Nanobody substitutions against a bacteriocin immunity protein

The target, a bacteriocin immunity protein from Companilactobacillus sp.: MNDNNQEINQLLDLLGQTYSDPQVQRNPSLKNLLQTVAADLEQSKDIELIINKYFKSLSLADSLSQSSTLNKLIVTLKNHSS

The starting nanobody, numbered sequentially along its chain: QVQLVESGGGSVQAGGSLRLSCAASGTISSIEIMGWFRQAPGKEREGVAALRRSSGSTYYADSVKGRFTVSLDNAKNTVYLQMNSLKPEDTALYYCAAALLSSEVRISVSDVAYWGQGTQVTVSA

The two are predicted to dock like this:
């Protein structure tokens, strides 16, 4: 990378921080979703694809979870597209 | 994608030993935890042992502590499960598992991003 790989690694770090949130850990569906996002990001190396595929699902989970780390992830993804 | 391929399963008598191998290929740099689950007929899949790649830290289920050892060969991207003092209760289909994200070395089914196909271990009395 170059800048793209650095940005991907930063997003993976944020996914890891979100995953460690106790509110996330109590939610098996959200844990599985975050694993899927991480796997797809690693395979595709394409943050725009991740946003297109997962932003709605992550946003719904954010509205239900009260997790500040998940909210930070959502804001980060939204700002990337802007 | 990550592919996980198990080998080393088979039949042994109680008190015997087996070593399972799980070779990982693909985008393996992202794997944080590698581990082993097992599932006996009619039972839920349960975690057996796990290893965090970055630290070498391990987890073992109480039922296997002192008998099983998980280890990693980074050069071959292969995780092993050395199973000693085998009991009929260890009979199960054993699955290799990988997690990309984790809060702990111990992982549950919901933590797993990739599964292997499974390898059968049968321990006769």
């Amino acid at each position: 990378m170059n800048d793209n790989n650095q940005e991907i690694n930063q997003l993976l770090d944020l996914l890891g921080q979100t995953y460690s949130d106790p509110q996330v850990q109590r939610n098996p569906s959200l844990k599985n979703l975050l694993q899927t996002v991480a796997a797809d990001l690693e395979q595709s190396k394409d943050i725009e694809l991740i946003i297109n595929k997962y932003f709605k699902s992550l946003s719904l989970a954010d509205s239900l979870s009260q997790s500040s780390t998940l909210n930070k992830l959502i804001v980060t993804l939204k700002n990337h597209s802007s | 994608q990550v592919q996980l391929v198990e080998s080393g399963g088979g039949s042994v008598q109680a008190g015997g030993s087996l070593r399972l191998s799980c070779a990982a290929s693909g985008t393996i740099s992202s794997i944080e935890i590698m581990g082993w689950f097992r599932q006996a007929p009619g039972k839920e899949r349960e975690g057996v042992a796990a290893l965090r790649r970055s630290s070498g830290s391990t987890y073992y289920a109480d039922s296997v502590k002192g008998r099983f050892t998980v280890s990693l060969d980074n050069a071959k991207n292969t995780v092993y499960l050395q199973m000693n003092s085998l009991k009929p209760e260890d009979t199960a289909l054993y699955y290799c598992a990988a997690a990309l994200l984790s809060s702990e070395v111990r992982i549950s089914v919901s933590d797993v991003a990739y599964w292997g196909q499974g390898t059968q271990v049968t321990v006769s009395a």

Every structure and outcome here reflects a computer prediction, not a laboratory measurement.

Problem: With the starting nanobody as the current lead, what does D111V+V112Q in CDR3 do?

Solution: It is predicted to weaken binding greatly. Binder D111 forms a salt bridge with target K31 and hydrogen bonds to Y19 and, through backbone, Q35; V112 only grazes target N32. Valine cannot replace the acidic side chain, a likely cost, but the design has no reliable docked structure to confirm it.

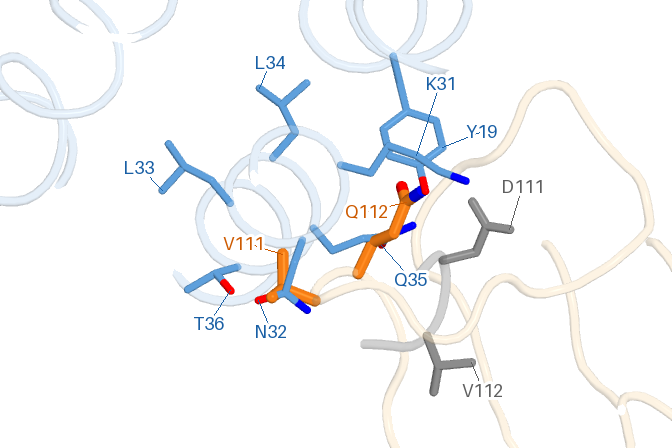
D111V+V112Q overlaid on the lead's pose near target Y19, K31 and Q35, with old side chains gray, new ones orange and target residues blue. Only one of the repeated predictions is pictured each time, with dashes for its possible hydrogen bonds; the text goes by what most predictions agree on, which may be fewer bonds.

Problem: How does S102M+S110I, also in CDR3, compare?

Solution: Predicted binding weakens sharply. Binder S102 hardly meets the target, but S110 rests against target P28 and hydrogen-bonds to K31. Isoleucine lacks the hydroxyl, which may matter, though the new contacts are uncertain.

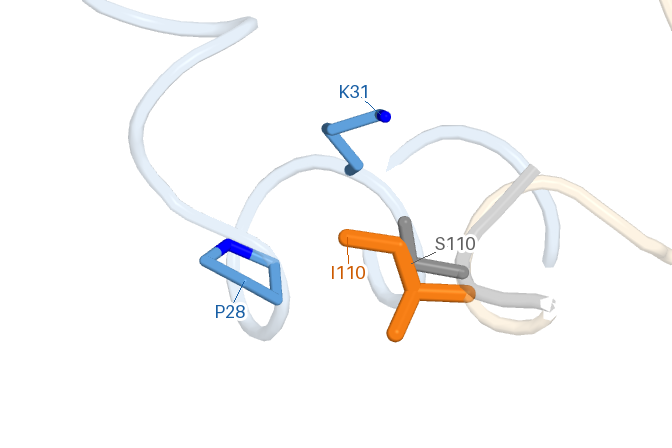
S110I overlaid beside target P28 and K31.

Problem: What follows from S30T+Y114A, in CDR1 and CDR3 respectively?

Solution: A large weakening is predicted. Binder S30 lies against target E42, and Y114 against A39. Threonine adds a branch and alanine removes an aromatic ring; without a dependable pose, either could be responsible.

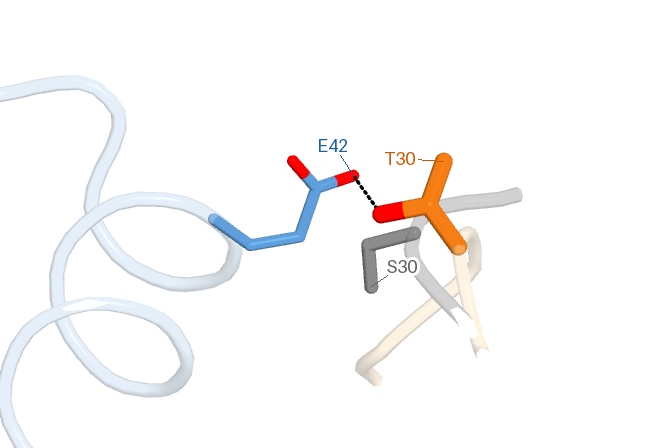
S30T beside target E42.

Problem: How does S30H+L101F fare?

Solution: This design is predicted to weaken binding. In CDR3, binder L101 nestles among target L15, Y19, L34, Q35 and A38. A rigid ring may fit this largely hydrophobic patch less well than leucine, but histidine also adds bulk near target E42, and the placement is unresolved.

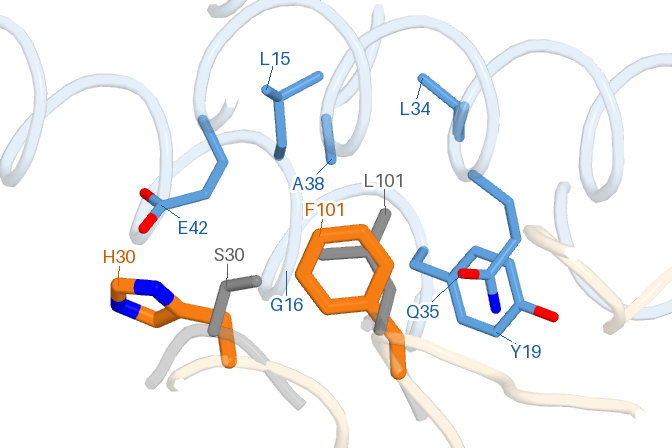
S30H+L101F near target Y19, L34, A38 and E42.

Problem: What is the effect of S110D+A113N in CDR3?

Solution: Binding is expected to weaken. Aspartate might pair with target K31, but binder D111 already does, and neighboring acids could repel. Asparagine enlarges binder A113, which sits against target Q35. No trustworthy pose emerges to test either idea.

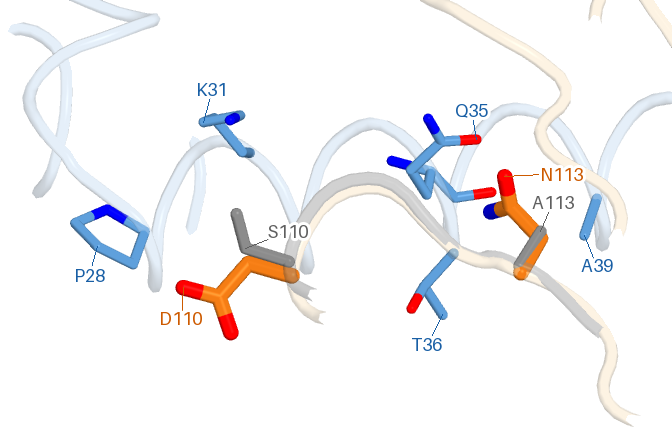
S110D+A113N overlaid near target P28, K31 and Q35.

Problem: What happens with S102F+D111H?

Solution: The prediction is much weaker binding. Phenylalanine adds bulk where binder S102 just brushes target Y19 and S20. Histidine can hydrogen-bond, but lacks D111's negative charge for target K31. These are possible causes only, as the docking is uncertain.

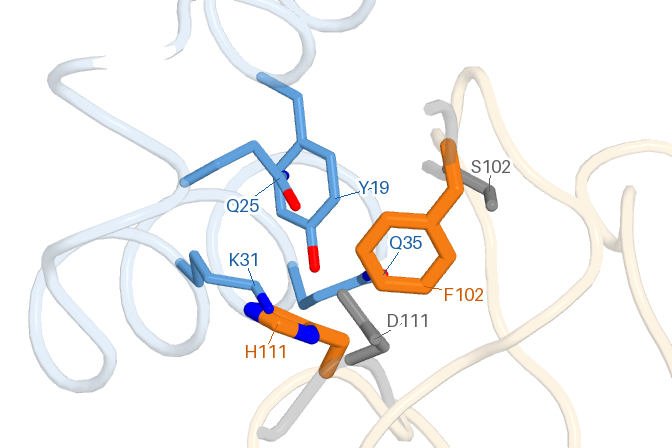
S102F+D111H overlaid near target Y19, Q25 and K31.

Problem: Where does D111Y+A113F leave the interface?

Solution: Modelled binding weakens markedly, with no settled pose. Rings replace small binder residues that both touch target Q35. Crowding is plausible, and tyrosine cannot reproduce the salt bridge to target K31.

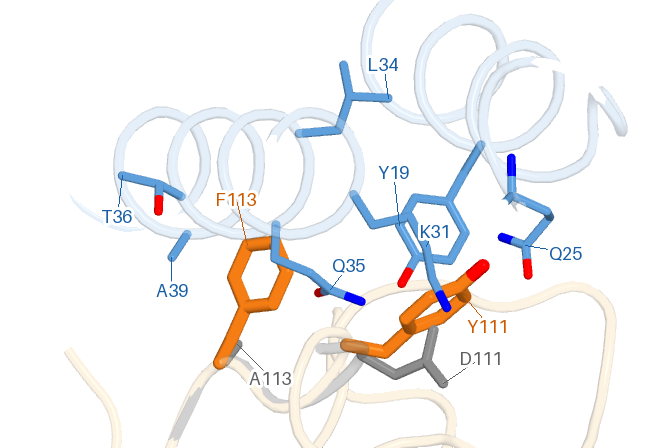
D111Y+A113F overlaid near target Y19, K31 and Q35.

Problem: What comes of L100K+L101F in CDR3?

Solution: The pair is predicted to weaken binding substantially. Binder L100 covers target A38 and A39, and both leucines make backbone hydrogen bonds to Q35. Alanines offer lysine's charge no partner, although the ring could also be at fault in this poorly defined complex.

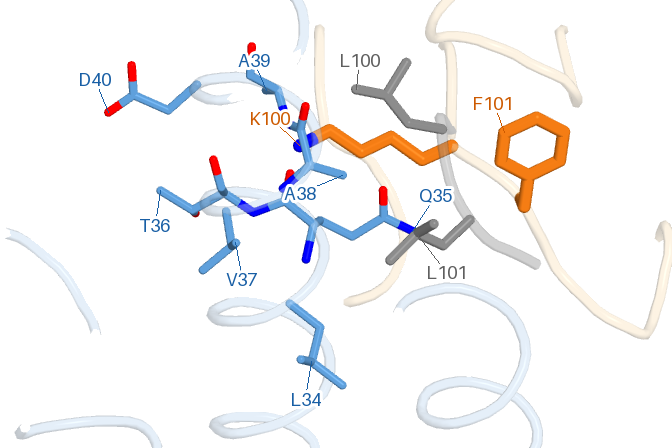
L100K+L101F overlaid near target Q35, A38 and A39.

Problem: How does S108R+S110F in CDR3 perform?

Solution: Far weaker binding is predicted. Binder S108 skims target K31, so arginine could bring like charges together, while phenylalanine removes S110's hydroxyl beside that lysine. Neither can be placed reliably, and the starting nanobody remains the current lead.

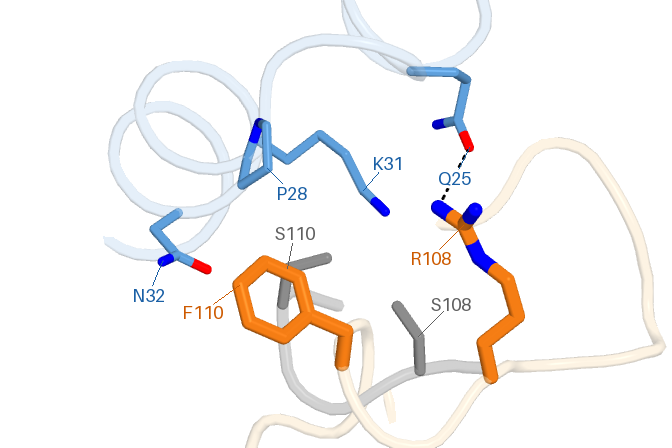
S108R+S110F near target P28, K31 and N32.

Problem: What does A99S+L100V in CDR3 change?

Solution: It is predicted to strengthen binding, and both substitutions pass into the current lead. Binder S99, like alanine, scarcely reaches target Q35. V100 keeps leucine's backbone hydrogen bond to Q35 and its contact with A38 and A39. A compact hydrophobic side chain evidently fits, but the unchanged contacts neither explain the gain nor assign the credit.

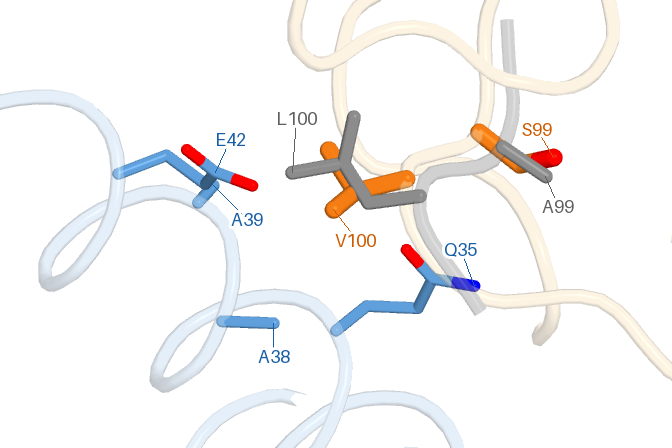
A99S+L100V near target Q35, A38 and A39.

Problem: How does V100W+A113Q compare with the current lead?

Solution: Computed binding weakens severely. Tryptophan may be too large for valine's place against target A38 and A39, while glutamine lengthens the side chain facing Q35. The doubtful pose cannot separate these effects.

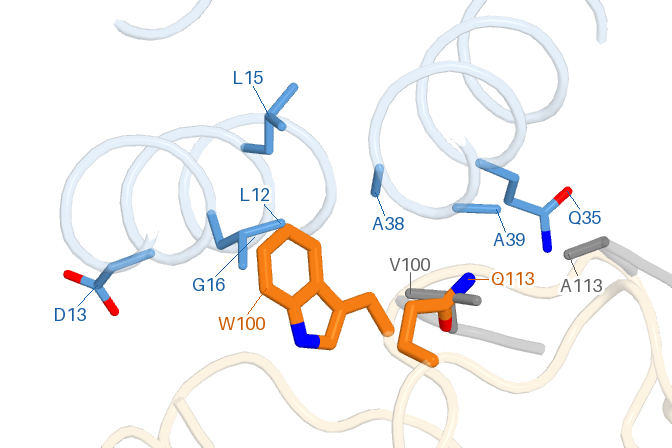
V100W+A113Q near target Q35, A38 and A39.

Problem: What results from T27P+D111E, spanning CDR1 and CDR3?

Solution: Binding is predicted to weaken considerably. In the current lead, binder T27 hydrogen-bonds to target Q43, and proline has neither its hydroxyl nor its backbone NH. Glutamate keeps D111's charge, but its extra length might misalign the bonds to target Y19 and K31. The new arrangement is unclear.

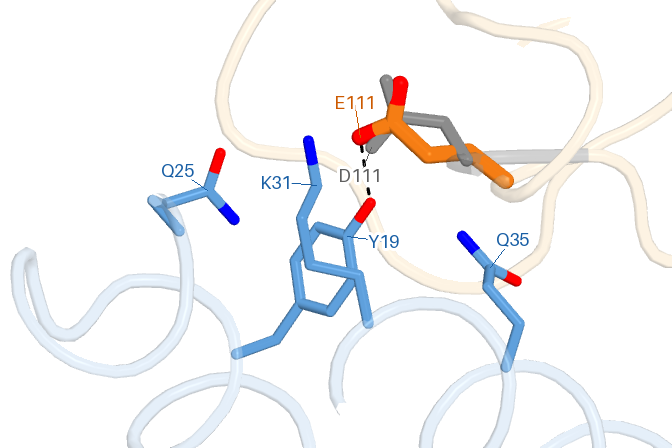
D111E near target Y19, K31 and Q35.

Problem: What should we expect of S102Y+D111L?

Solution: Predicted binding is far weaker, and the docking unreliable. Leucine approximates aspartate's shape without its polarity, so its side chain cannot bond with target Y19 or K31. Tyrosine at binder position 102 may add crowding.

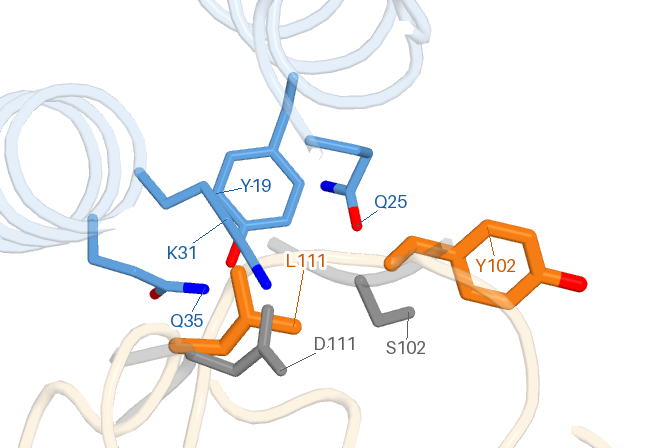
S102Y+D111L overlaid near target Y19, Q25 and K31.

Problem: How does L101F+D111E turn out?

Solution: The combination is predicted to weaken binding greatly. Both original binder residues engage target Y19 and Q35, and both replacements are larger. Preserving chemical class may not suffice here, though no firm pose shows what shifts.

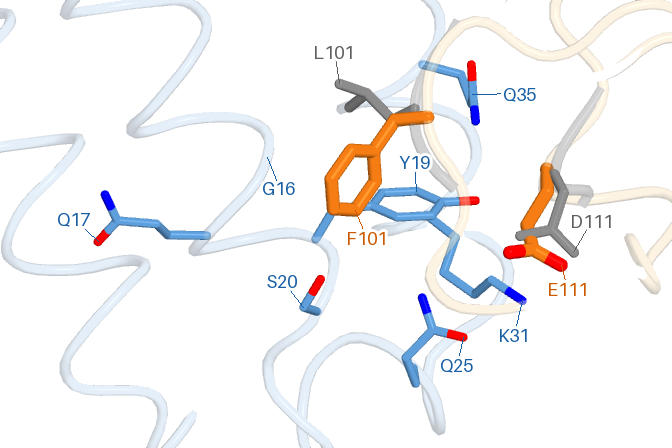
L101F+D111E overlaid near target Y19, K31 and Q35.

Problem: What is the consequence of V100A+S108D?

Solution: A steep weakening is predicted. Alanine offers less surface to target A38 and A39, perhaps too little. Aspartate could attract target K31, but the complex is too uncertain to show such a pairing.

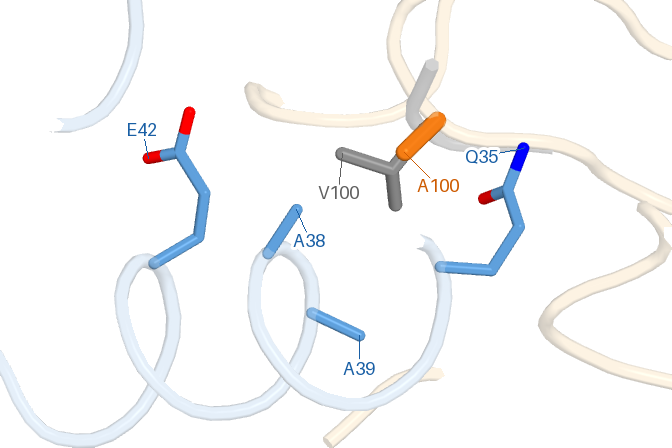
V100A overlaid near target Q35, A38 and A39.

Problem: How does V100R+L101F behave?

Solution: Expected binding weakens drastically, with no convincing pose. Arginine puts bulk and charge where valine meets target A38 and A39. Phenylalanine could again disturb binder L101's fit, though it is never tested alone.

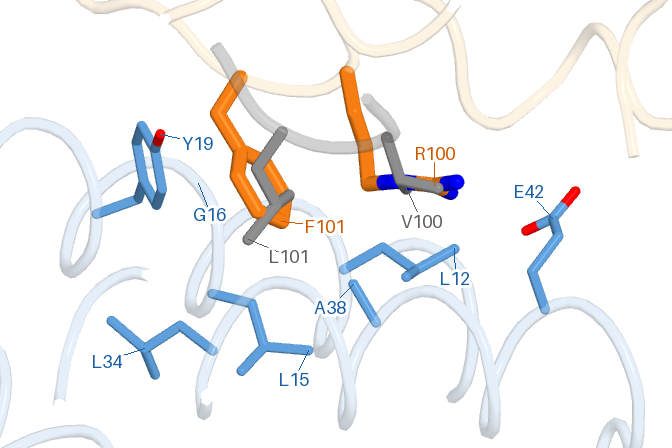
V100R+L101F near target Y19, L34 and A38.

Problem: What does S99K+S110R do?

Solution: It is predicted to weaken binding heavily. Binder S110 touches target P28 and K31 and hydrogen-bonds to the latter, which arginine might repel. Lysine adds length and charge near target Q35. The resulting contacts cannot be established.

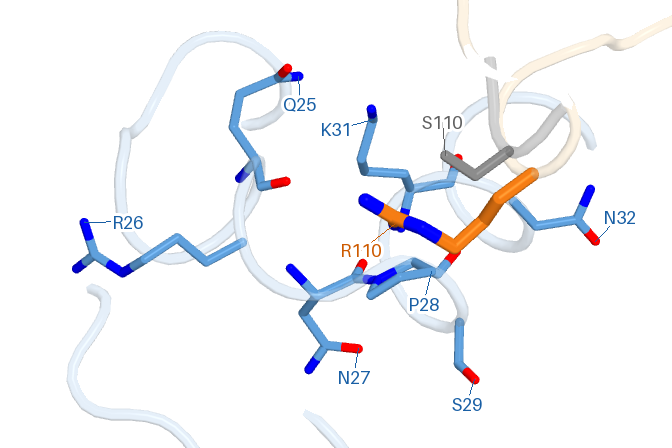
S110R overlaid near target P28, K31 and N32.

Problem: What follows from S103V+A113R in CDR3?

Solution: This design is predicted to strengthen binding greatly and becomes the current lead. Binder S103 hydrogen-bonds to target Q25; V103 trades that bond for close contact with Y19, S20 and Q25. R113 lies against target Q35 as alanine does, with no salt bridge. Elsewhere, binder L101 loses touch with target L15, and Y114 with A39. Valine's broader nonpolar contact may explain the gain, but neither substitution is isolated.

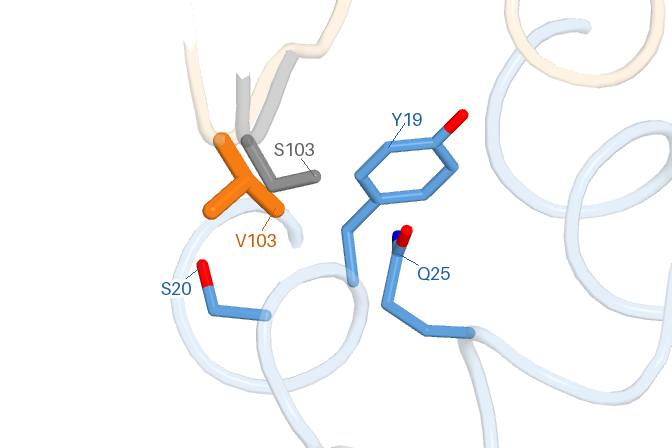
S103V against target Y19, S20 and Q25.

The best design overall carries A99S+L100V+S103V+A113R, with a confidently modelled interface and much stronger predicted binding than the start.

Its sequence: QVQLVESGGGSVQAGGSLRLSCAASGTISSIEIMGWFRQAPGKEREGVAALRRSSGSTYYADSVKGRFTVSLDNAKNTVYLQMNSLKPEDTALYYCAASVLSVEVRISVSDVRYWGQGTQVTVSA

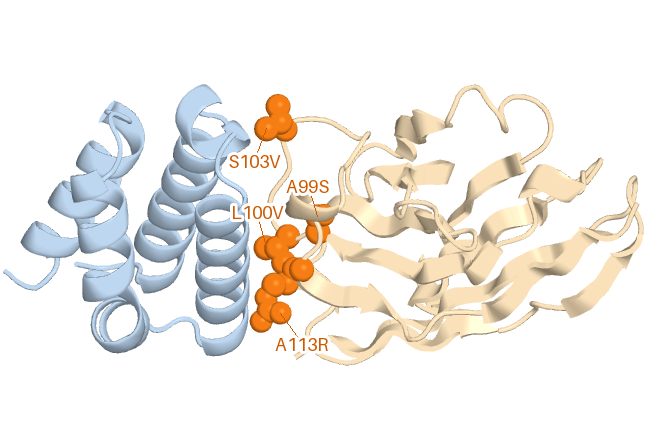
The final complex, with the target pale blue, the binder pale orange and substituted side chains as orange spheres.

What does this target want? The predictions favor a CDR3 that lays modest hydrophobic side chains on its helices: V100 against target A38 and A39, L101 among Y19, L34, Q35 and A38, and V103 against Y19, S20 and Q25. Backbone hydrogen bonds from binder positions 100, 101 and 111 hold target Q35, while R113 rests against it.

They also favor short polar side chains beside target K31: binder D111 for the salt bridge and the bond to Y19, and S110 for a hydrogen bond. Outside CDR3, binder Q1 hydrogen-bonds to target D40 and Q43, T27 touches Q43, and S30 meets E42.

The predictions argue against replacing binder D111 or S110, putting phenylalanine at 101, enlarging S102, or making position 100 charged, very large or very small. Because every design changes a pair of residues, these warnings are patterns rather than isolated effects.